# Minibinder edits against a Halorientalis dUTPase

The target was deoxyuridine 5'-triphosphate nucleotidohydrolase from Halorientalis.

Target sequence: MFRSGAFLADHLDDLRDSQIQPNGVDLTLGAVFEQESPGRIERGGKTVGDRRELEPDDDEVYHLEPGGYIVRYAERIRIPEEHVGFLYPRSSLLRNSCMLDTAVWDAGYEGRGEGLLEVHHEIELQQGARIAQLTLAAADHEGTYDGSYQRENL

Starting binder: SLERAFMFEFASFMQKLFRSALKYSDEEIEEILDKEFQRLKEKYPGLSEEFFKEMKEHAEFFLDEFKNN

This is the structural model for those sequences.
């Protein structure tokens, strides 16, 4: 069963009424990060490369050249028990030669989520712009999220 | 659970479809969804027909919203 946007709004923080949609809530751009050093994936381990938080201009606009970026959503996301969150991009990014990856967030996740933003042609993104929509589905789920990203970016 | 495994596979499918959705007609999107949900029903026979109907309606809604917004 999919939840209404009003249901999601009761379980999330930092939402404005304009973000509430019939079947989800819009999430907004909070921060942008650029990776500065390589990560490493081995048979027995992994490391994530260093990253730097970018600064927007005086109008709170990020000017992004082609590349891969990590974005952090501005809203605190809390996935209730027995639910799964789906995060879908808004098409304005794709229409401007960019792509924001979908995500699945398990029950019990709490934090300001992050996603991969692919930039294939330079773009201007204003902090607080709506870039994705979060939906919730009721699902029988064994256990709650208790991973390394719990309460991320709170 | 069977639902959780389905949902991860479903999310992967949706990611792929969003990348190309703007070049497909509404009819082509529906054909792609019909094919994928037939495959998913065969792979996840323990899930109910109601579950698949709701998941497919979810996909239809958000792909339409994506194409028109």
């Amino acid at each position: 069963m999919f939840r209404s946007g009003a249901f999601l709004a009761d379980h999330l923080d930092d939402l404005r009424d304009s973000q509430i949609q019939p079947n989800g809530v819009d999430l907004t751009l909070g921060a942008v990060f650029e990776q500065e050093s390589p990560g490493r994936i081995e048979r027995g381990g992994k490391t994530v490369g260093d990253r730097r938080e970018l600064e927007p201009d005086d109008d709170e606009v990020y000017h992004l050249e082609p590349g891969g970026y990590i974005v952090r959503y501005a809203e605190r996301i809390r996935i209730p028990e027995e639910h799964v969150g789906f995060l879908y991009p808004r098409s304005s990014l794709l229409r401007n030669s960019c792509m924001l990856d979908t995500a699945v967030w398990d029950a019990g996740y709490e934090g300001r989520g992050e996603g991969l933003l692919e930039v294939h042609h330079e773009i201007e993104l204003q902090q607080g712009a709506r870039i994705a929509q979060l939906t919730l589905a009721a699902a029988d789920h064994e256990g709650t999220y208790d991973g390394s990203y719990q309460r991320e970016n709170l | 659970s069977l639902e959780r495994a389905f949902m991860f596979e479903f999310a992967s499918f949706m990611q792929k479809l969003f990348r190309s959705a703007l070049k497909y007609s509404d009819e082509e999107i529906e054909e792609i969804l019909d094919k994928e949900f037939q495959r998913l029903k065969e792979k996840y026979p323990g899930l109910s027909e109601e579950f698949f109907k709701e998941m497919k309606e979810h996909a239809e809604f958000f792909l339409d919203e994506f194409k028109n917004n």

All structures and outcomes described here were computed, and binding was never measured.

## The surface around target Phe86 and Tyr88

F10Y+A11L+F62Q reduced predicted binding relative to the starting design, the initial reference. Binder Tyr10 stayed against target Phe86 and added a hydrogen bond to Tyr88, while binder Leu11 left Phe86 for target residues Thr102 to Val104. Binder Phe62 had covered target Asn23, Tyr88 and Thr135, but glutamine reached only Tyr88. The new bond apparently did not offset the altered packing.

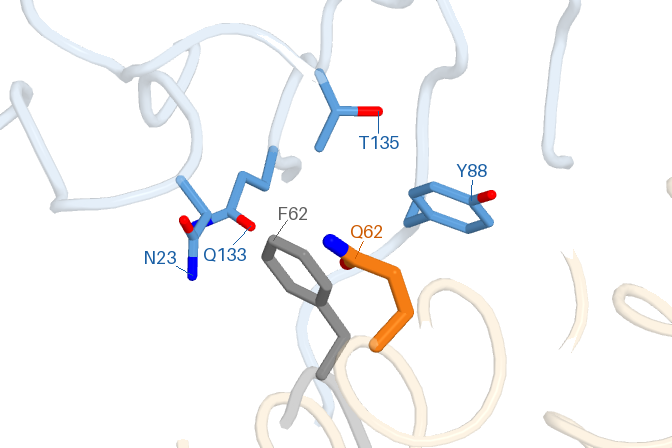
F62Q, with the old side chain in gray, the new one in orange, and target Asn23, Tyr88, Gln133 and Thr135 in blue. Here and below, any dashes link polar atoms that lie close in one sampled model; the text goes by what most predictions agree on, which may be fewer bonds.

The modelled interface also deteriorated with S1V+F18Y+H58Y. Binder His58 had hydrogen bonded to target Tyr88; the larger tyrosine bonded to the backbone of target Phe2 instead, and the binder shifted. Binder Tyr18 lost target Thr102, while binder Val1 gained a backbone hydrogen bond to target Asp140. Histidine may fit the space beside Tyr88 better.

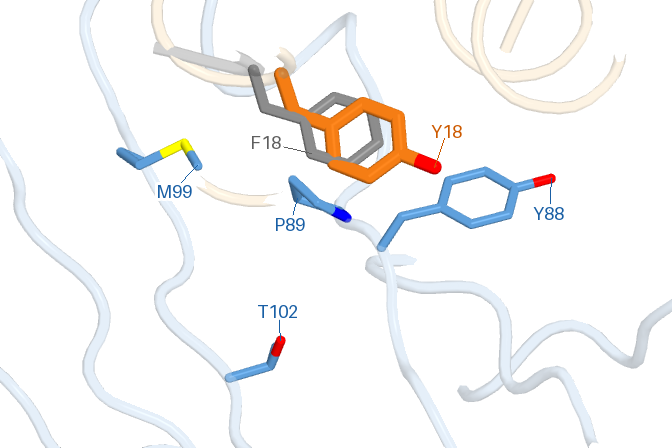
F18Y beside target Tyr88, Pro89, Met99 and Thr102.

E3Q+L63V+E65Q improved predicted binding and became the reference. Binder Glu3 had only grazed target Ala139 and Asp140, whereas Gln3 hydrogen bonded to the backbone of target Ala138. Binder Gln65 kept the bond to target Gln133, and binder position 63 made no lasting contact either way. Removing a negative charge near Asp140 may have helped, although that edit was not tested alone.

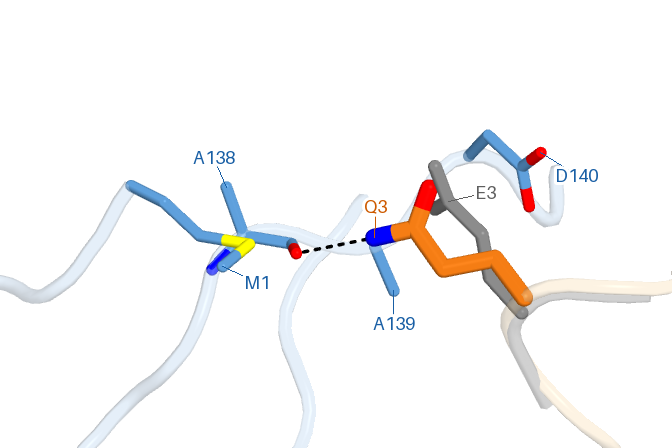
E3Q near target Met1, Ala138, Ala139 and Asp140.

The candidate R4E+F10M+F62I was far less likely to bind, by the model. Reversing the charge of binder Arg4 removed its salt bridge to target Asp106 and probably introduced repulsion. Binder Met10 still lay against target Phe86, and binder Ile62 met Phe86 and Tyr88 in a shifted pose.

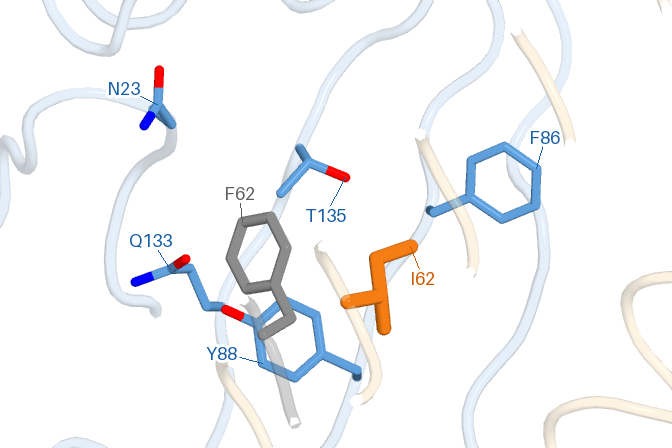
F62I among target Asn23, Phe86, Tyr88 and Thr135.

With A11G+F62L, predicted binding was sharply reduced. Binder Ala11 had rested on target Phe86, which glycine scarcely reached, and binder Leu62 retained only target Tyr88. The hydrogen bond from binder His58 to Tyr88 also disappeared, suggesting a looser centre to the interface.

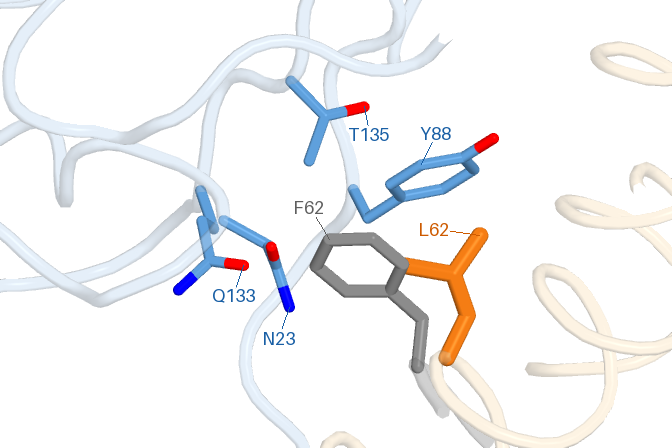
F62L with target Asn23, Tyr88, Gln133 and Thr135.

A11G+F18L+F62I improved the modelled interface, and all three edits were carried forward. Binder Gly11 again made little contact, Leu18 kept target Tyr88 and Pro89 but not Thr102, and binder Ile62 touched only Tyr88. These losses do not explain the gain. Since the previous candidate shared A11G, the difference between them lay in Leu18, in isoleucine rather than leucine at 62, or in both.

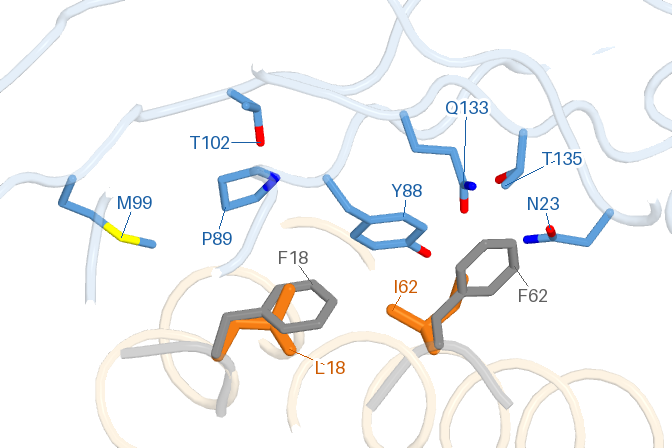
F18L+F62I around target Asn23, Tyr88, Pro89 and Thr102.

## The target segment from Tyr88 to Arg95

H58L+F61L+F66Q greatly reduced predicted binding. Binder Leu58 could not form histidine's hydrogen bond and held only target Phe2, while binder Leu61 hardly reached target Asn23. Binder Gln66 traded some aromatic packing for a hydrogen bond to the backbone of target Pro89. The binder moved, and its Met14 and Leu18 both left target Tyr88, a plausible source of the decline.

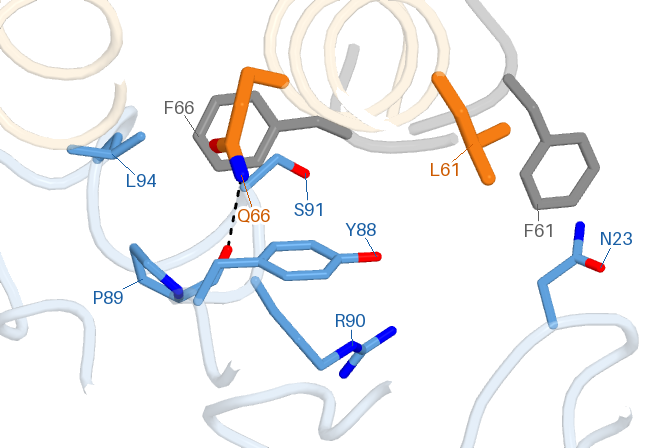
F66Q+F61L near target Asn23, Pro89, Ser91 and Leu94.

The modelled interface deteriorated markedly with L18F+K67Y. The restored binder Phe18 touched target Tyr88 but missed Pro89, and binder Tyr67 kept lysine's backbone hydrogen bond to target Arg95. Elsewhere, binder Met55 and Gln65 lost target Phe86 and Gln133, respectively. The added bulk may have disturbed the seating of binder helix 3.

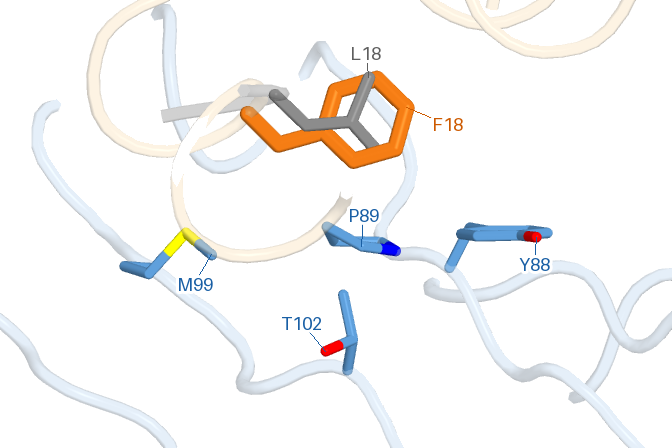
L18F beside target Tyr88, Pro89, Met99 and Thr102.

M55F+F66M made the design more likely to bind, by the model, and gave the new reference. Binder Phe55 met target Phe2 and Phe86 as methionine had, but a ring may suit those aromatic partners better. Binder Met66 kept target Ser91 and Leu94, released Pro89 and Arg90, and switched its backbone hydrogen bond from Ser91 to Arg95. Either edit could account for the gain.

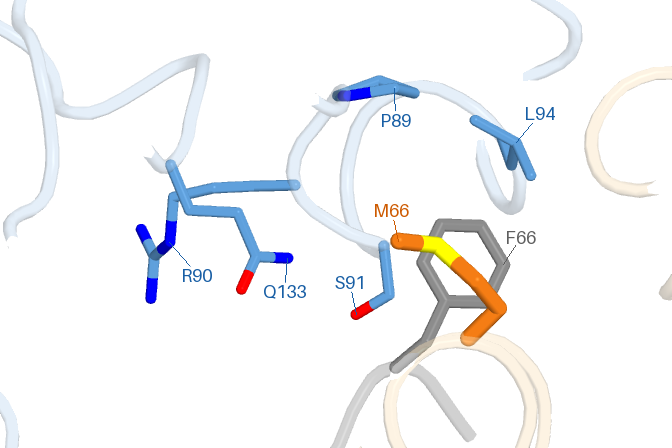
F66M against target Pro89, Arg90, Ser91 and Leu94.

## The edges near target Leu94 and Asp106

Predicted binding was reduced by L22Y+N68T. Binder Leu22 had nestled against target Leu94 and Arg95, whereas tyrosine found no stable partner. Binder position 68 only brushed Arg95 before and after, so the lost leucine packing was the likelier cause.

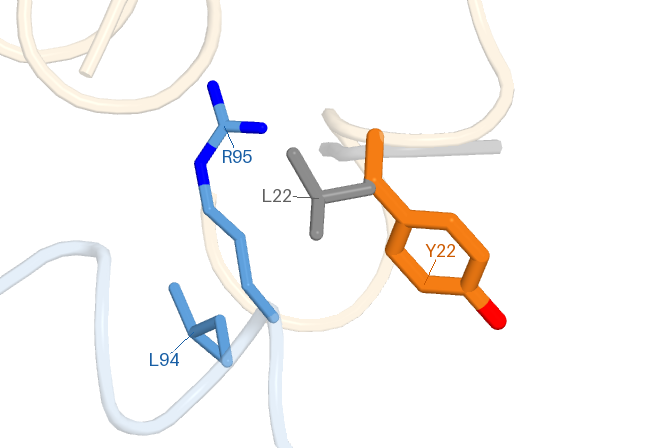
L22Y with target Leu94 and Arg95.

S1N+F8P+L22Y likewise reduced predicted binding. Binder Tyr22 again lacked a steady contact, as did position 1 with either residue. Proline removed the packing of binder Phe8 on target Val104 and Asp106, and binder Arg4 lost its salt bridge. Having no backbone NH, proline may also have distorted helix 1.

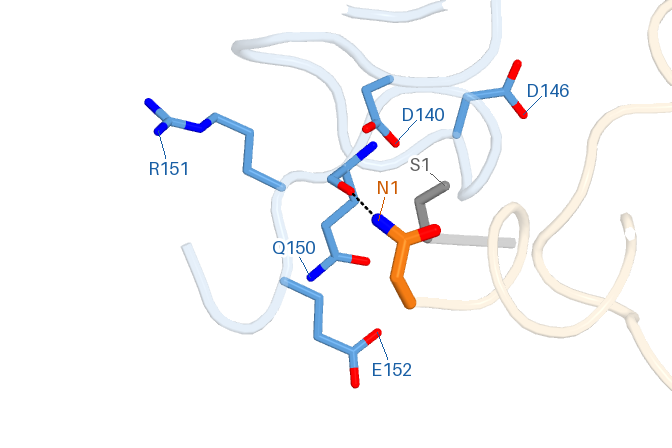
S1N with target Asp140, Asp146, Gln150, Arg151 and Glu152.

## Target Phe2, Ser91 and the surrounding polar contacts

F10H+F55L+M66L left the candidate much less likely to bind, by the model. Binder His10 and Leu66 preserved their predecessors' contacts, but Leu55 held only target Phe2 and lost Phe86. Binder His58 also lost its hydrogen bond to target Tyr88. Leucine at 55 may be too short to span both target rings, as methionine and phenylalanine had.

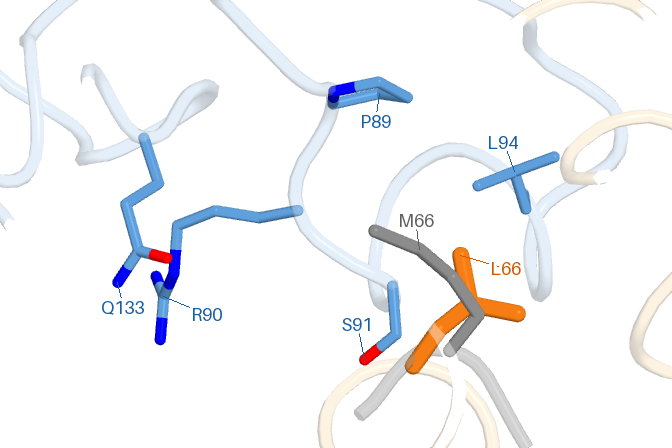
M66L beside target Pro89, Arg90, Ser91 and Leu94.

With Q15N+F61Y+M66F, the modelled interface deteriorated. Binder Asn15, shorter than glutamine, kept the hydrogen bond to target Thr102 but lost the one to Asp101. Binder Tyr61 added bonds to target Gln133 and the Asn23 backbone, and binder Phe66 regained target Pro89 and Arg90. Given these gains, the contacts do not readily explain the result.

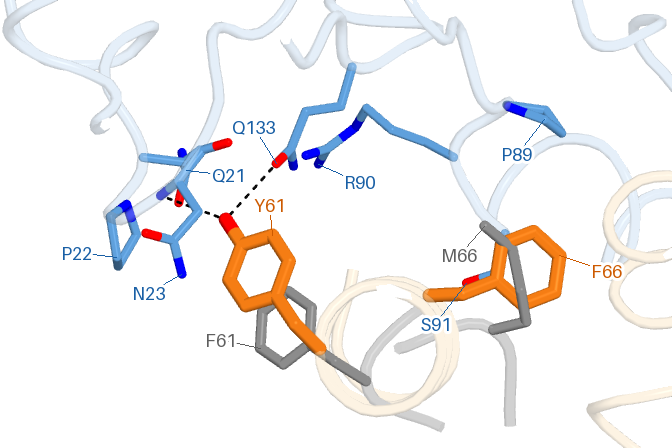
M66F+F61Y among target Asn23, Pro89, Arg90, Ser91 and Gln133.

E54M+F55E strongly reduced predicted binding. Binder Met54 lay against target Met1 without glutamate's hydrogen bond to its backbone. Binder Glu55 abandoned target Phe2 and Phe86, presumably because a carboxylate is costly to bury against nonpolar rings. The pose changed, and binder Met14 and Leu18 came away from target Tyr88.

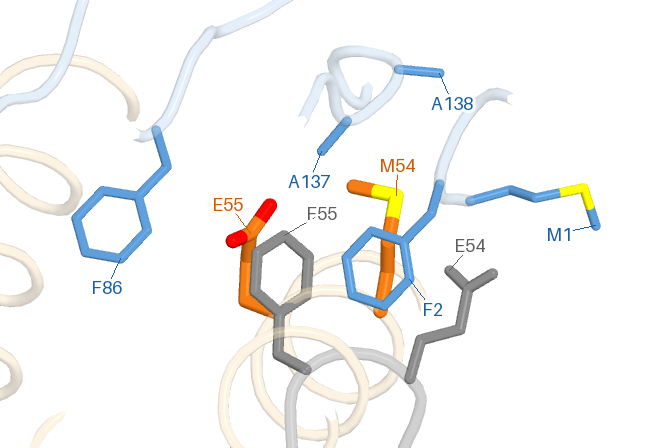
F55E+E54M near target Met1, Phe2, Phe86 and Ala137.

By the model, R4Q+M66Q was less likely to bind. Neutral Gln4 on the binder could not replace the salt bridge to target Asp106. Binder Gln66 kept methionine's contacts and added hydrogen bonds to the backbone of target Pro89 and Ser91, but neighbouring Gln65 lost its bond to target Gln133. As with R4E, the missing charge pair probably contributed.

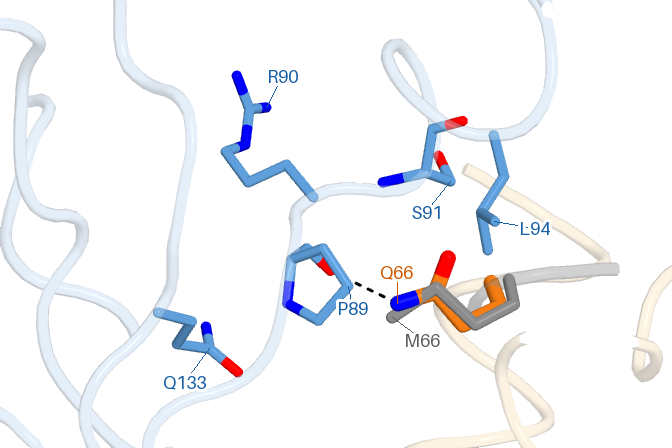
M66Q with target Pro89, Ser91, Leu94 and Gln133.

M14W+R19K+Q65I caused a large deterioration in the modelled interface. Binder Lys19 preserved arginine's packing on target Met99 and its salt bridge to Glu118. Binder Trp14, however, only skimmed target Tyr88, where methionine had packed, and binder Ile65 could not hydrogen bond to target Gln133. Binder His58 also left Tyr88, perhaps because tryptophan crowded the site.

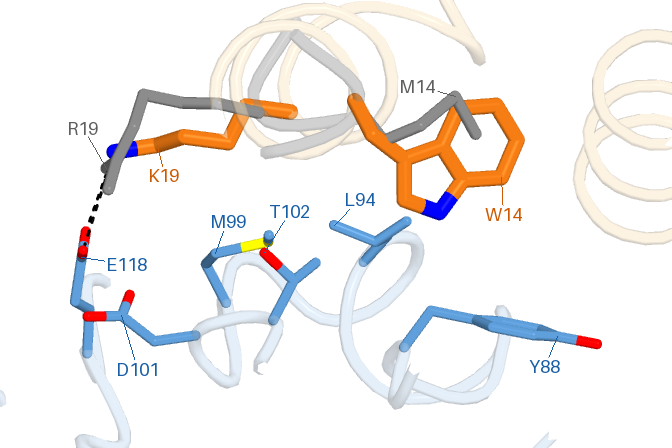
R19K+M14W around target Tyr88, Met99, Thr102 and Glu118.

## The whole interface

The best design combined E3Q+A11G+F18L+M55F+F62I+L63V+E65Q+F66M. Its predicted binding was greatly improved over the start, and its interface was modelled with confidence.

Final binder: SLQRAFMFEFGSFMQKLLRSALKYSDEEIEEILDKEFQRLKEKYPGLSEEFFKEFKEHAEFIVDQMKNN

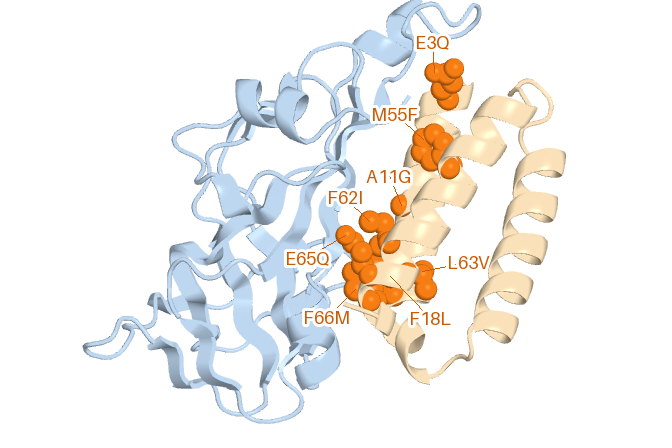
The final complex, with the target in pale blue, the binder in pale orange, and side chains that differ from the start as orange spheres.

The predictions favored a nonpolar core over target Phe2, Phe86 and Tyr88. On the binder, Phe55 spanned the two target phenylalanines, with Met7 and Phe10 also covering Phe86. The binder's medium-sized Met14, Leu18 and Ile62 surrounded target Tyr88, and binder His58 hydrogen bonded to it. Every candidate that lost that bond had reduced predicted binding. Toward the edges, the model favored hydrophobic packing by binder Leu22 and Met66 on target Leu94, and by binder Phe8 on target Val104.

The preferred polar contacts paired positive binder residues at 4 and 19 with target Asp106 and Glu118. Binder glutamines at 3, 15 and 65 reached, respectively, the target backbone near Asp140, the Asp101 and Thr102 pair, and Gln133.

Because edits came in groups, preferences at single binder positions remain inferences. The predictions argued against removing the charge at 4, placing proline at 8, putting large aromatics at 14, 18 or 22, shortening or charging 55, and replacing His58. They favored preserving the core and its existing polar contacts over adding hydrogen bonds at their expense.